Target, the Rap1a immunity protein domain-containing protein from Aestuariivirga: MIRTSRLLSAALFALAGLAPLPASAGTVTGQQLLSLCTANMWGKGHATEAAECMGYVIGVSDTFNCIESDHGFTWDSGRGVSQPAMVASVVQWLQNHPEALQFEAHRVVGAALQAAFPCK

Starting nanobody, numbered sequentially along its chain: EVQLVESGGGLVQPGGSLRLSCAASGRTSSIYNIGWFRQAPGQEREFVALIRWGTGSTDYSDSAKGRFTISRDNAKNTVYLQMNSLKPEDTGVYFCAASTFPNSLPDYWGQGTQVTVSS

A model of the two together, with the target as the first chain:
């Protein structure tokens, strides 16, 4: 005869929401951008990360200049800075500002380009 | 401009070890990546290992992982490739290479040093 002491069966139903997950296109962080921008181009299979880095930096850099600021940042876009040099400035800035690894990457790009290529 | 000079190549038996050196000179402060490629006869150059100048972080090819170790001596501007458990397929000319941008192909090449793994 089965004893009537019922162990409380923990409901295994996690509240898996049937609602769509928040489509926060996750803001790229300074750490994620640094990882993309330092991807090993010498090995196989890293061309995608390098392209994502370049595209992100160029895309943000196109949104501001010495006339139109972005979040208070300006930069001298007319100086003929090469795309690799823009990426290098972002990498160097992040390596010198480790507290910024958790910041939104577009702010990082703004700060890095302003620091490396300031307006007059 | 950066100059790269390799040394330490030679003939070694399978299972043996060899240490390559790459001395960097010139505007070495402009280096982001430095490391090694190799080229067997009739083959394209293939990546072996790199070290990032600023951080010291490293990457390896699949064939190098677990057998080769890249390192640098900051005081001497020199990069080393310690090669252990050498196999005949490791035979080739080993080139030091450097890039002056973080996610770019090499800008500078050494002249190469021959490594031969043969019984």

All structures here are computer models, and the effects on binding are predicted from them rather than measured.

## Step 1: N33Q/P106E

The binder's Asn33 in CDR1 and Pro106 in CDR3 both rest against the target's Trp42. What does N33Q/P106E do?

Result: Predicted binding is greatly reduced, and the starting nanobody remains the working design. The variant cannot be placed reliably on the target. A longer amide or a new charge may suit the tryptophan ring poorly, but the effects cannot be separated.

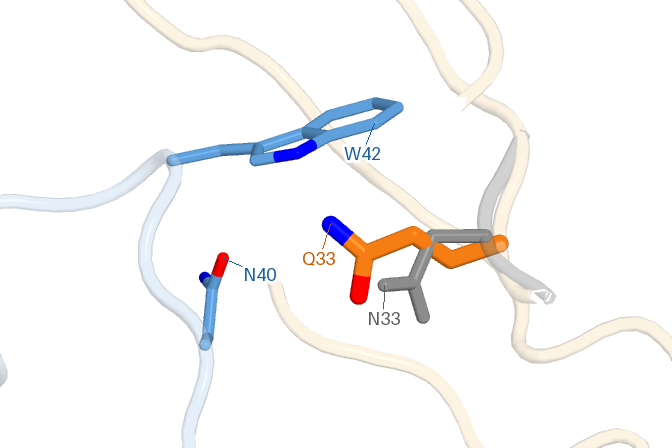
N33Q overlaid on the earlier pose near Asn40 and Trp42, with the old side chain gray, the new one orange and target residues blue. Each close-up shows one of several predicted models, with close polar atoms joined by dashes; the text counts only contacts that most of the models share.

## Step 2: L50V/S104W

In CDR2, Leu50 touches target Asn40 and Trp42, while CDR3's Ser104 makes a backbone hydrogen bond to Trp42. How does L50V/S104W fare?

Result: The pair is computed to be very unfavorable and gives no dependable binding geometry. Valine may leave a gap beside Trp42, or the new tryptophan may be too bulky.

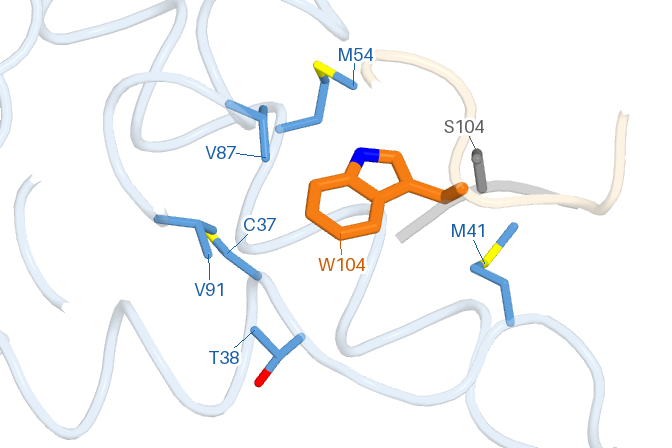
S104W overlaid on the earlier pose, near target Cys37, Met41, Met54 and Val87.

## Step 3: N33M

What if N33M replaces the binder's small, polar Asn33, which lies against target Trp42?

Result: This swap is expected to hurt. Methionine still meets Trp42, so the contacts do not explain the loss, though a compact side chain may fit better here.

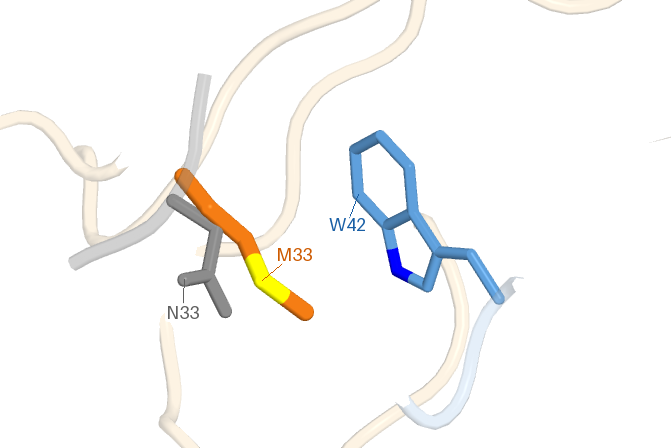
N33M beside target Trp42.

## Step 4: N103M

Asn103 in CDR3 sits against target Cys37 and Ala50. What comes of N103M?

Result: Predicted binding is essentially unchanged, and asparagine stays. Methionine keeps both contacts and also reaches target Cys53 and Val87. The cost of ordering its flexible chain may offset the extra nonpolar contact.

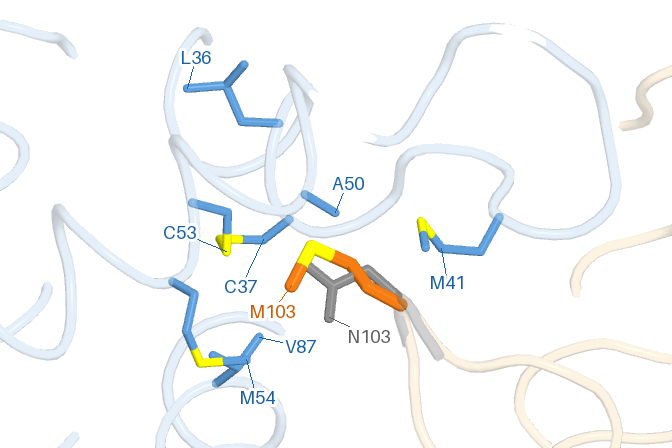
N103M among target Cys37, Ala50, Cys53 and Val87.

## Step 5: G35V

Gly35 in CDR1 only grazes target Trp42. What happens when G35V gives it a side chain?

Result: Predicted binding is sharply reduced, and the modelled placement becomes uncertain. Glycine probably leaves room, for Trp42 or for neighboring binder residues, that valine takes away.

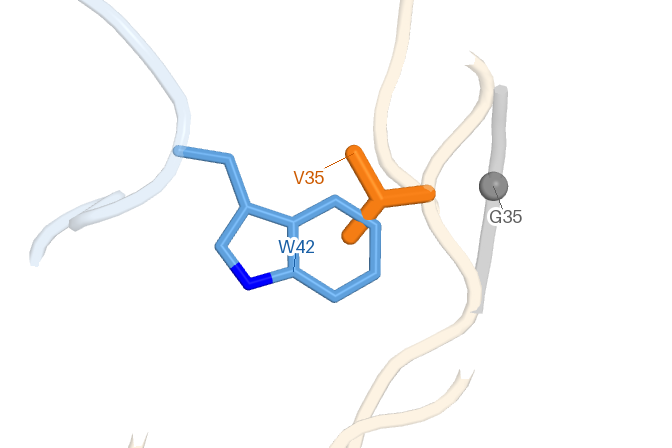
G35V overlaid on the earlier pose beside target Trp42.

## Step 6: Y32L

CDR1's Tyr32 leans on Ala88 in a target helix. Does Y32L make a difference?

Result: The swap is computed to be about neutral and is not kept. Leucine meets target Val91, Gln92 and Gln95. Backbone hydrogen bonds form from binder Ser29 to target Gln95 and Asn96, and from binder Ser30 to Gln92. However, binder Phe101 loses target Pro84 and Ala85, which may cancel these gains.

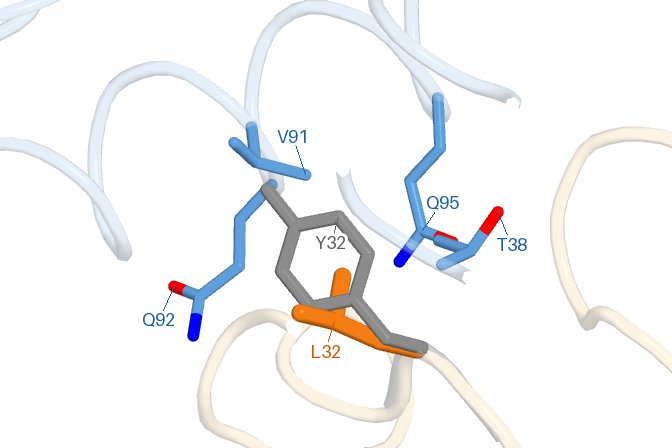
Y32L near target Val91, Gln92 and Gln95, with the old binder overlaid on the new pose.

## Step 7: I34M/N103W

Ile34 in CDR1 scarcely reaches target Trp42, and binder Asn103 touches target Cys37 and Ala50. What is the effect of I34M/N103W?

Result: Together they reduce predicted binding. The new tryptophan contacts target Met41, Ala50, Cys53, Met54 and Val87 and hydrogen-bonds to the Ala50 backbone. Binder Phe47 replaces Leu50 against target Asn40, and binder Arg52 settles against target Thr38. The large ring may shift the interface, although I34M could also be responsible.

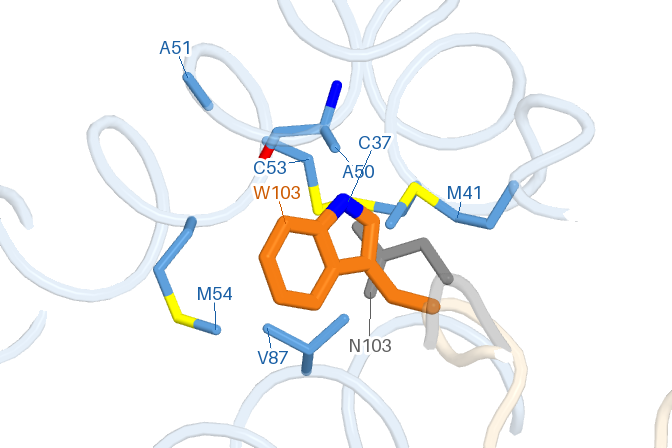
N103W among target Met41, Ala50, Cys53, Met54 and Val87.

## Step 8: N103L

How does N103L compare with the binder's original Asn103, next to target Cys37 and Ala50?

Result: Predicted binding is improved, and N103L enters the working design. Leucine keeps those contacts and adds target Ala39, Met41 and Cys53, while binder Tyr32 loses target Ala88. This nonpolar pocket seems to suit a branched hydrophobic side chain, less flexible than methionine and smaller than tryptophan.

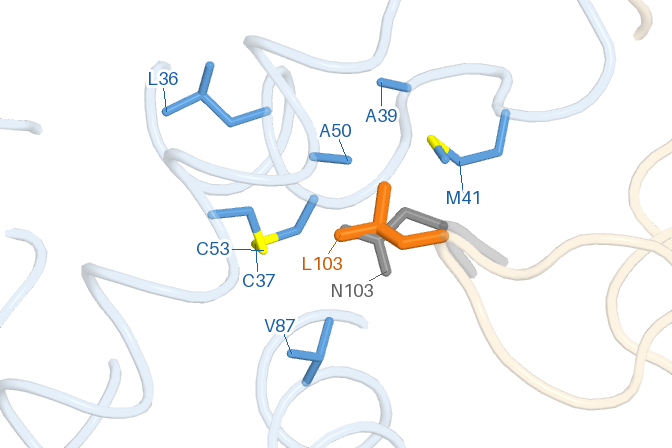
N103L among target Cys37, Ala39, Met41, Ala50 and Cys53.

## Step 9: L105F

CDR3's Leu105 now just brushes target Met41 and Trp42. What does L105F change?

Result: Predicted binding holds level, so leucine remains. Phenylalanine makes fuller contact with Met41, which apparently adds little.

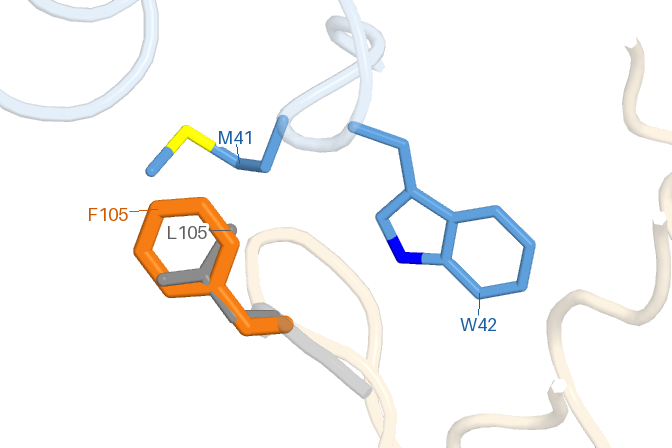
L105F beside target Met41 and Trp42.

## Step 10: S104L

Binder Ser104 holds target Trp42 through a backbone hydrogen bond. What follows from S104L?

Result: The swap is expected neither to help nor to hurt, and is set aside. The bond survives, presumably because it does not need the serine side chain. Binder Phe47 gains target Asn40, while binder Pro102 loses target Val91.

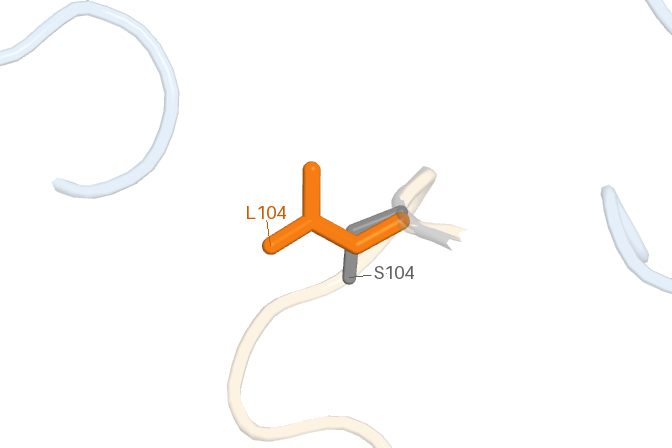
S104L, with no target residue near enough to be drawn.

## Step 11: L103G

Binder Leu103 nestles among target Cys37, Ala39, Met41, Ala50 and Cys53. How does the design respond to L103G?

Result: The change is computed to be unfavorable. Glycine only skims the pocket, and binder Pro102 loses target Val87, although binder Leu105 gains Met41. Emptying the pocket is the likely cost.

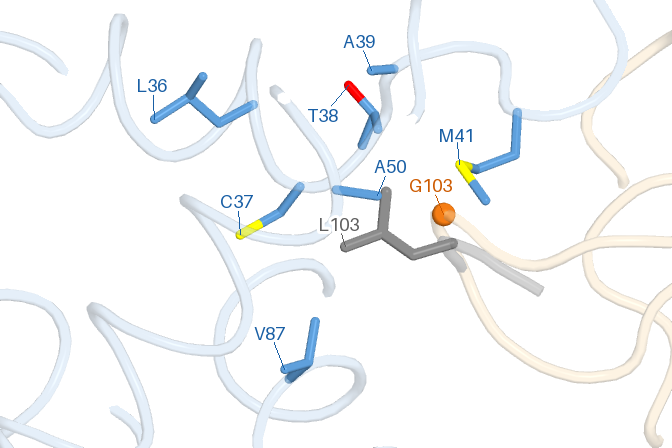
L103G near target Cys37, Ala39, Met41 and Ala50.

## Step 12: S104T

What about S104T, which adds a methyl group to binder Ser104, the backbone hydrogen-bond partner of target Trp42?

Result: This swap is expected to help, and it joins N103L in the working design. Threonine keeps the bond and touches target Pro84, while binder Leu103 reaches target Val87. Branching close to the backbone may supply a snug contact, or steady the loop, in a way leucine at 104 does not.

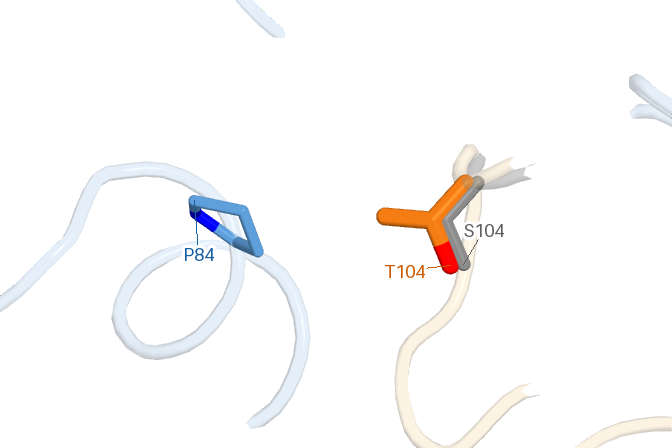
S104T beside target Pro84.

## Step 13: F101D/L103S

In CDR3, Phe101 covers target Pro84 and Ala85, and Leu103 fills the pocket around target Cys37 and Ala50. Where does F101D/L103S lead?

Result: Predicted binding is greatly reduced, with no trustworthy model of the complex. Small polar side chains probably cannot replace the hydrophobic contacts, though each swap's share is unknown.

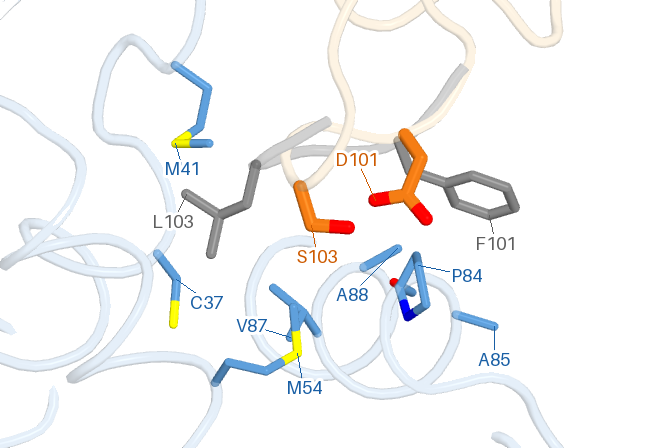
F101D/L103S overlaid on the earlier pose, near target Cys37, Met41, Pro84 and Ala85.

## Step 14: G35L

Binder Gly35 still makes only faint contact with target Trp42. How does G35L turn out?

Result: It is computed to be strongly unfavorable, and the binder finds no convincing placement. As with valine, the likely cause is a lack of room.

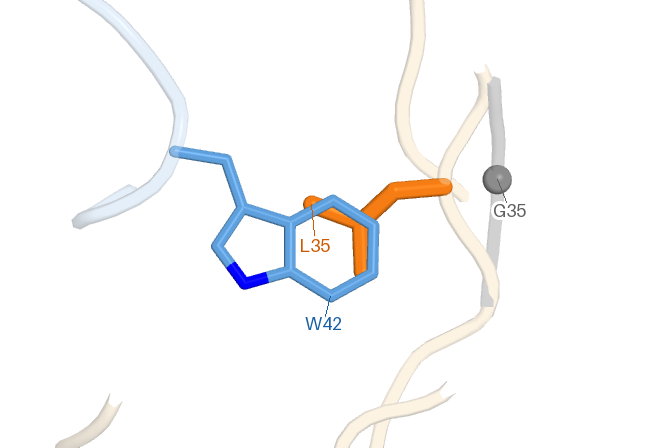
G35L overlaid on the earlier pose beside target Trp42.

## Step 15: Y32F

Binder Tyr32 now lightly touches target Thr38 and Val91. What happens when Y32F removes its hydroxyl?

Result: Predicted binding is about the same, and tyrosine stays. Phenylalanine lies against target Ala88, Val91 and Gln92. In what may be an even trade, binder Leu103 loses target Val87 and binder Thr104 loses target Pro84.

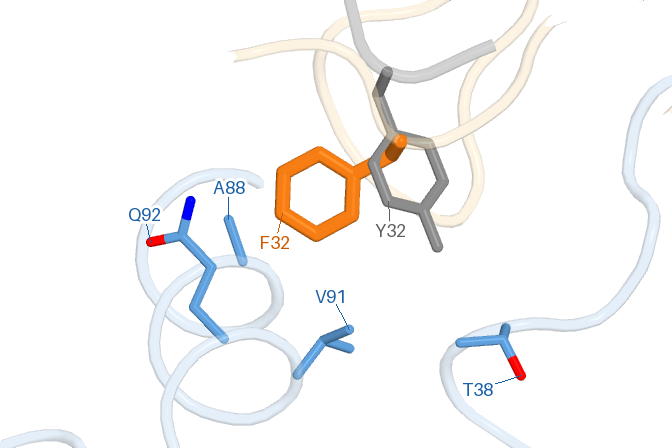
Y32F near target Thr38, Ala88, Val91 and Gln92.

## Step 16: R52N/F101Y

CDR2's Arg52 hydrogen-bonds to the backbone of target Thr38, and binder Phe101 rests on target Pro84 and Ala85. What does R52N/F101Y do?

Result: The pair improves predicted binding, and both swaps enter the working design. Tyr101 keeps the ring's contacts and adds target Ala88, whereas Asn52 has no consistent target partner. Binder Asp59 gains a hydrogen bond to target Asn40, and binder Leu103 loses target Val87. The wider ring contact or the new bond may explain the gain, but neither swap is tested alone.

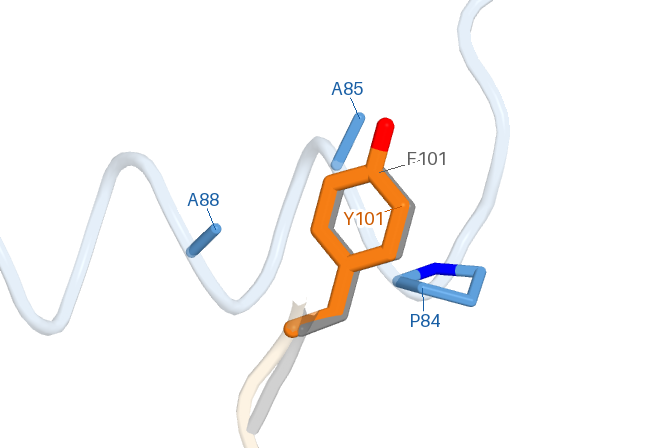
F101Y beside target Pro84, Ala85 and Ala88.

## Step 17: L103I/L105M

Binder Leu103 contacts target Cys37, Ala39, Met41, Ala50 and Cys53, while binder Leu105 grazes target Met41 and Trp42. How does L103I/L105M compare?

Result: Predicted binding is effectively unchanged, so both leucines stay. Isoleucine trades Ala39 and Met41 for target Met54 and Val87, and methionine makes fuller contact with Met41 and Trp42. The pair seems to offer an equivalent nonpolar fit.

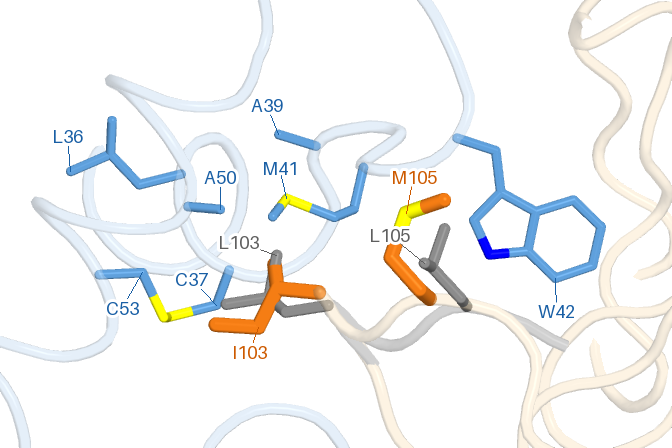
L103I/L105M near target Cys37, Met41, Trp42, Ala50 and Cys53.

## Step 18: S99R

Ser99 in CDR3 lies against target Trp42. What is the effect of S99R?

Result: The swap is expected to hurt badly. Arginine still touches Trp42, while binder Leu103 gains target Val87 and binder Pro102 loses target Val91. These small shifts hardly explain the loss, but a long, charged side chain may be costly to bury beside the ring.

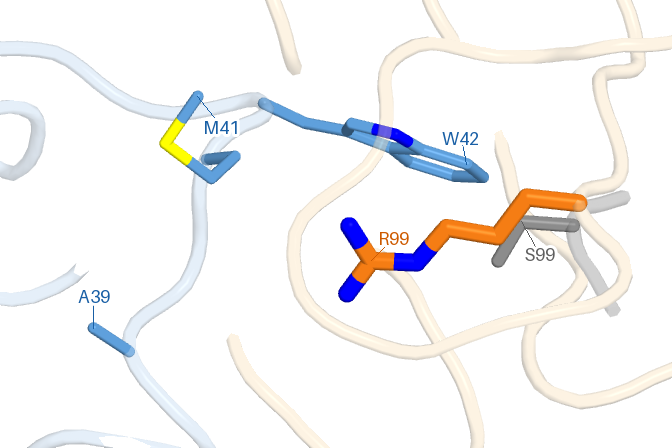
S99R near target Ala39, Met41 and Trp42.

## Which design comes out best?

The best design carries R52N/F101Y/N103L/S104T. Its predicted binding is greatly improved over the start, and its interface is modelled with confidence.

Final sequence: EVQLVESGGGLVQPGGSLRLSCAASGRTSSIYNIGWFRQAPGQEREFVALINWGTGSTDYSDSAKGRFTISRDNAKNTVYLQMNSLKPEDTGVYFCAASTYPLTLPDYWGQGTQVTVSS

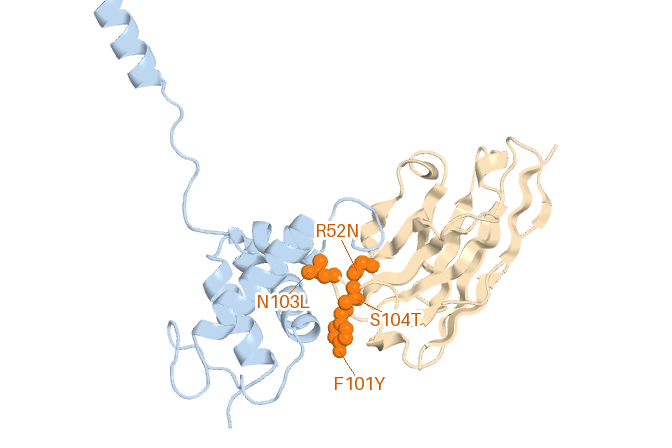
The final complex, with the target pale blue, the binder pale orange and side chains that differ from the start as orange spheres.

## What does this target want from a binder?

The predictions favor a close fit around target Trp42, supplied by binder Asn33, Leu50, Ala97, Ser99 and Pro106 and the framework's Phe37 and Phe47. They favor keeping Asn33, Gly35 and Ser99 small, since every enlargement tried there reduces predicted binding. Nearby, binder Asp59 provides a hydrogen bond to target Asn40.

In CDR3, they favor a medium-sized, branched hydrophobic residue at 103 for the pocket around target Cys37 and Ala50, and threonine at 104 beside target Pro84. An aromatic ring at 101 and Pro102 cover the target helix from Pro84 to Val91, with tyrosine at 101 supported only alongside R52N. Binder positions 32 and 105 tolerate the hydrophobic swaps tried without predicted gain.

The predictions argue against crowding Trp42, placing charge beside it, or stripping the hydrophobic side chains from the 101–103 stretch of the binder. Extra contacts alone do not ensure better predicted binding.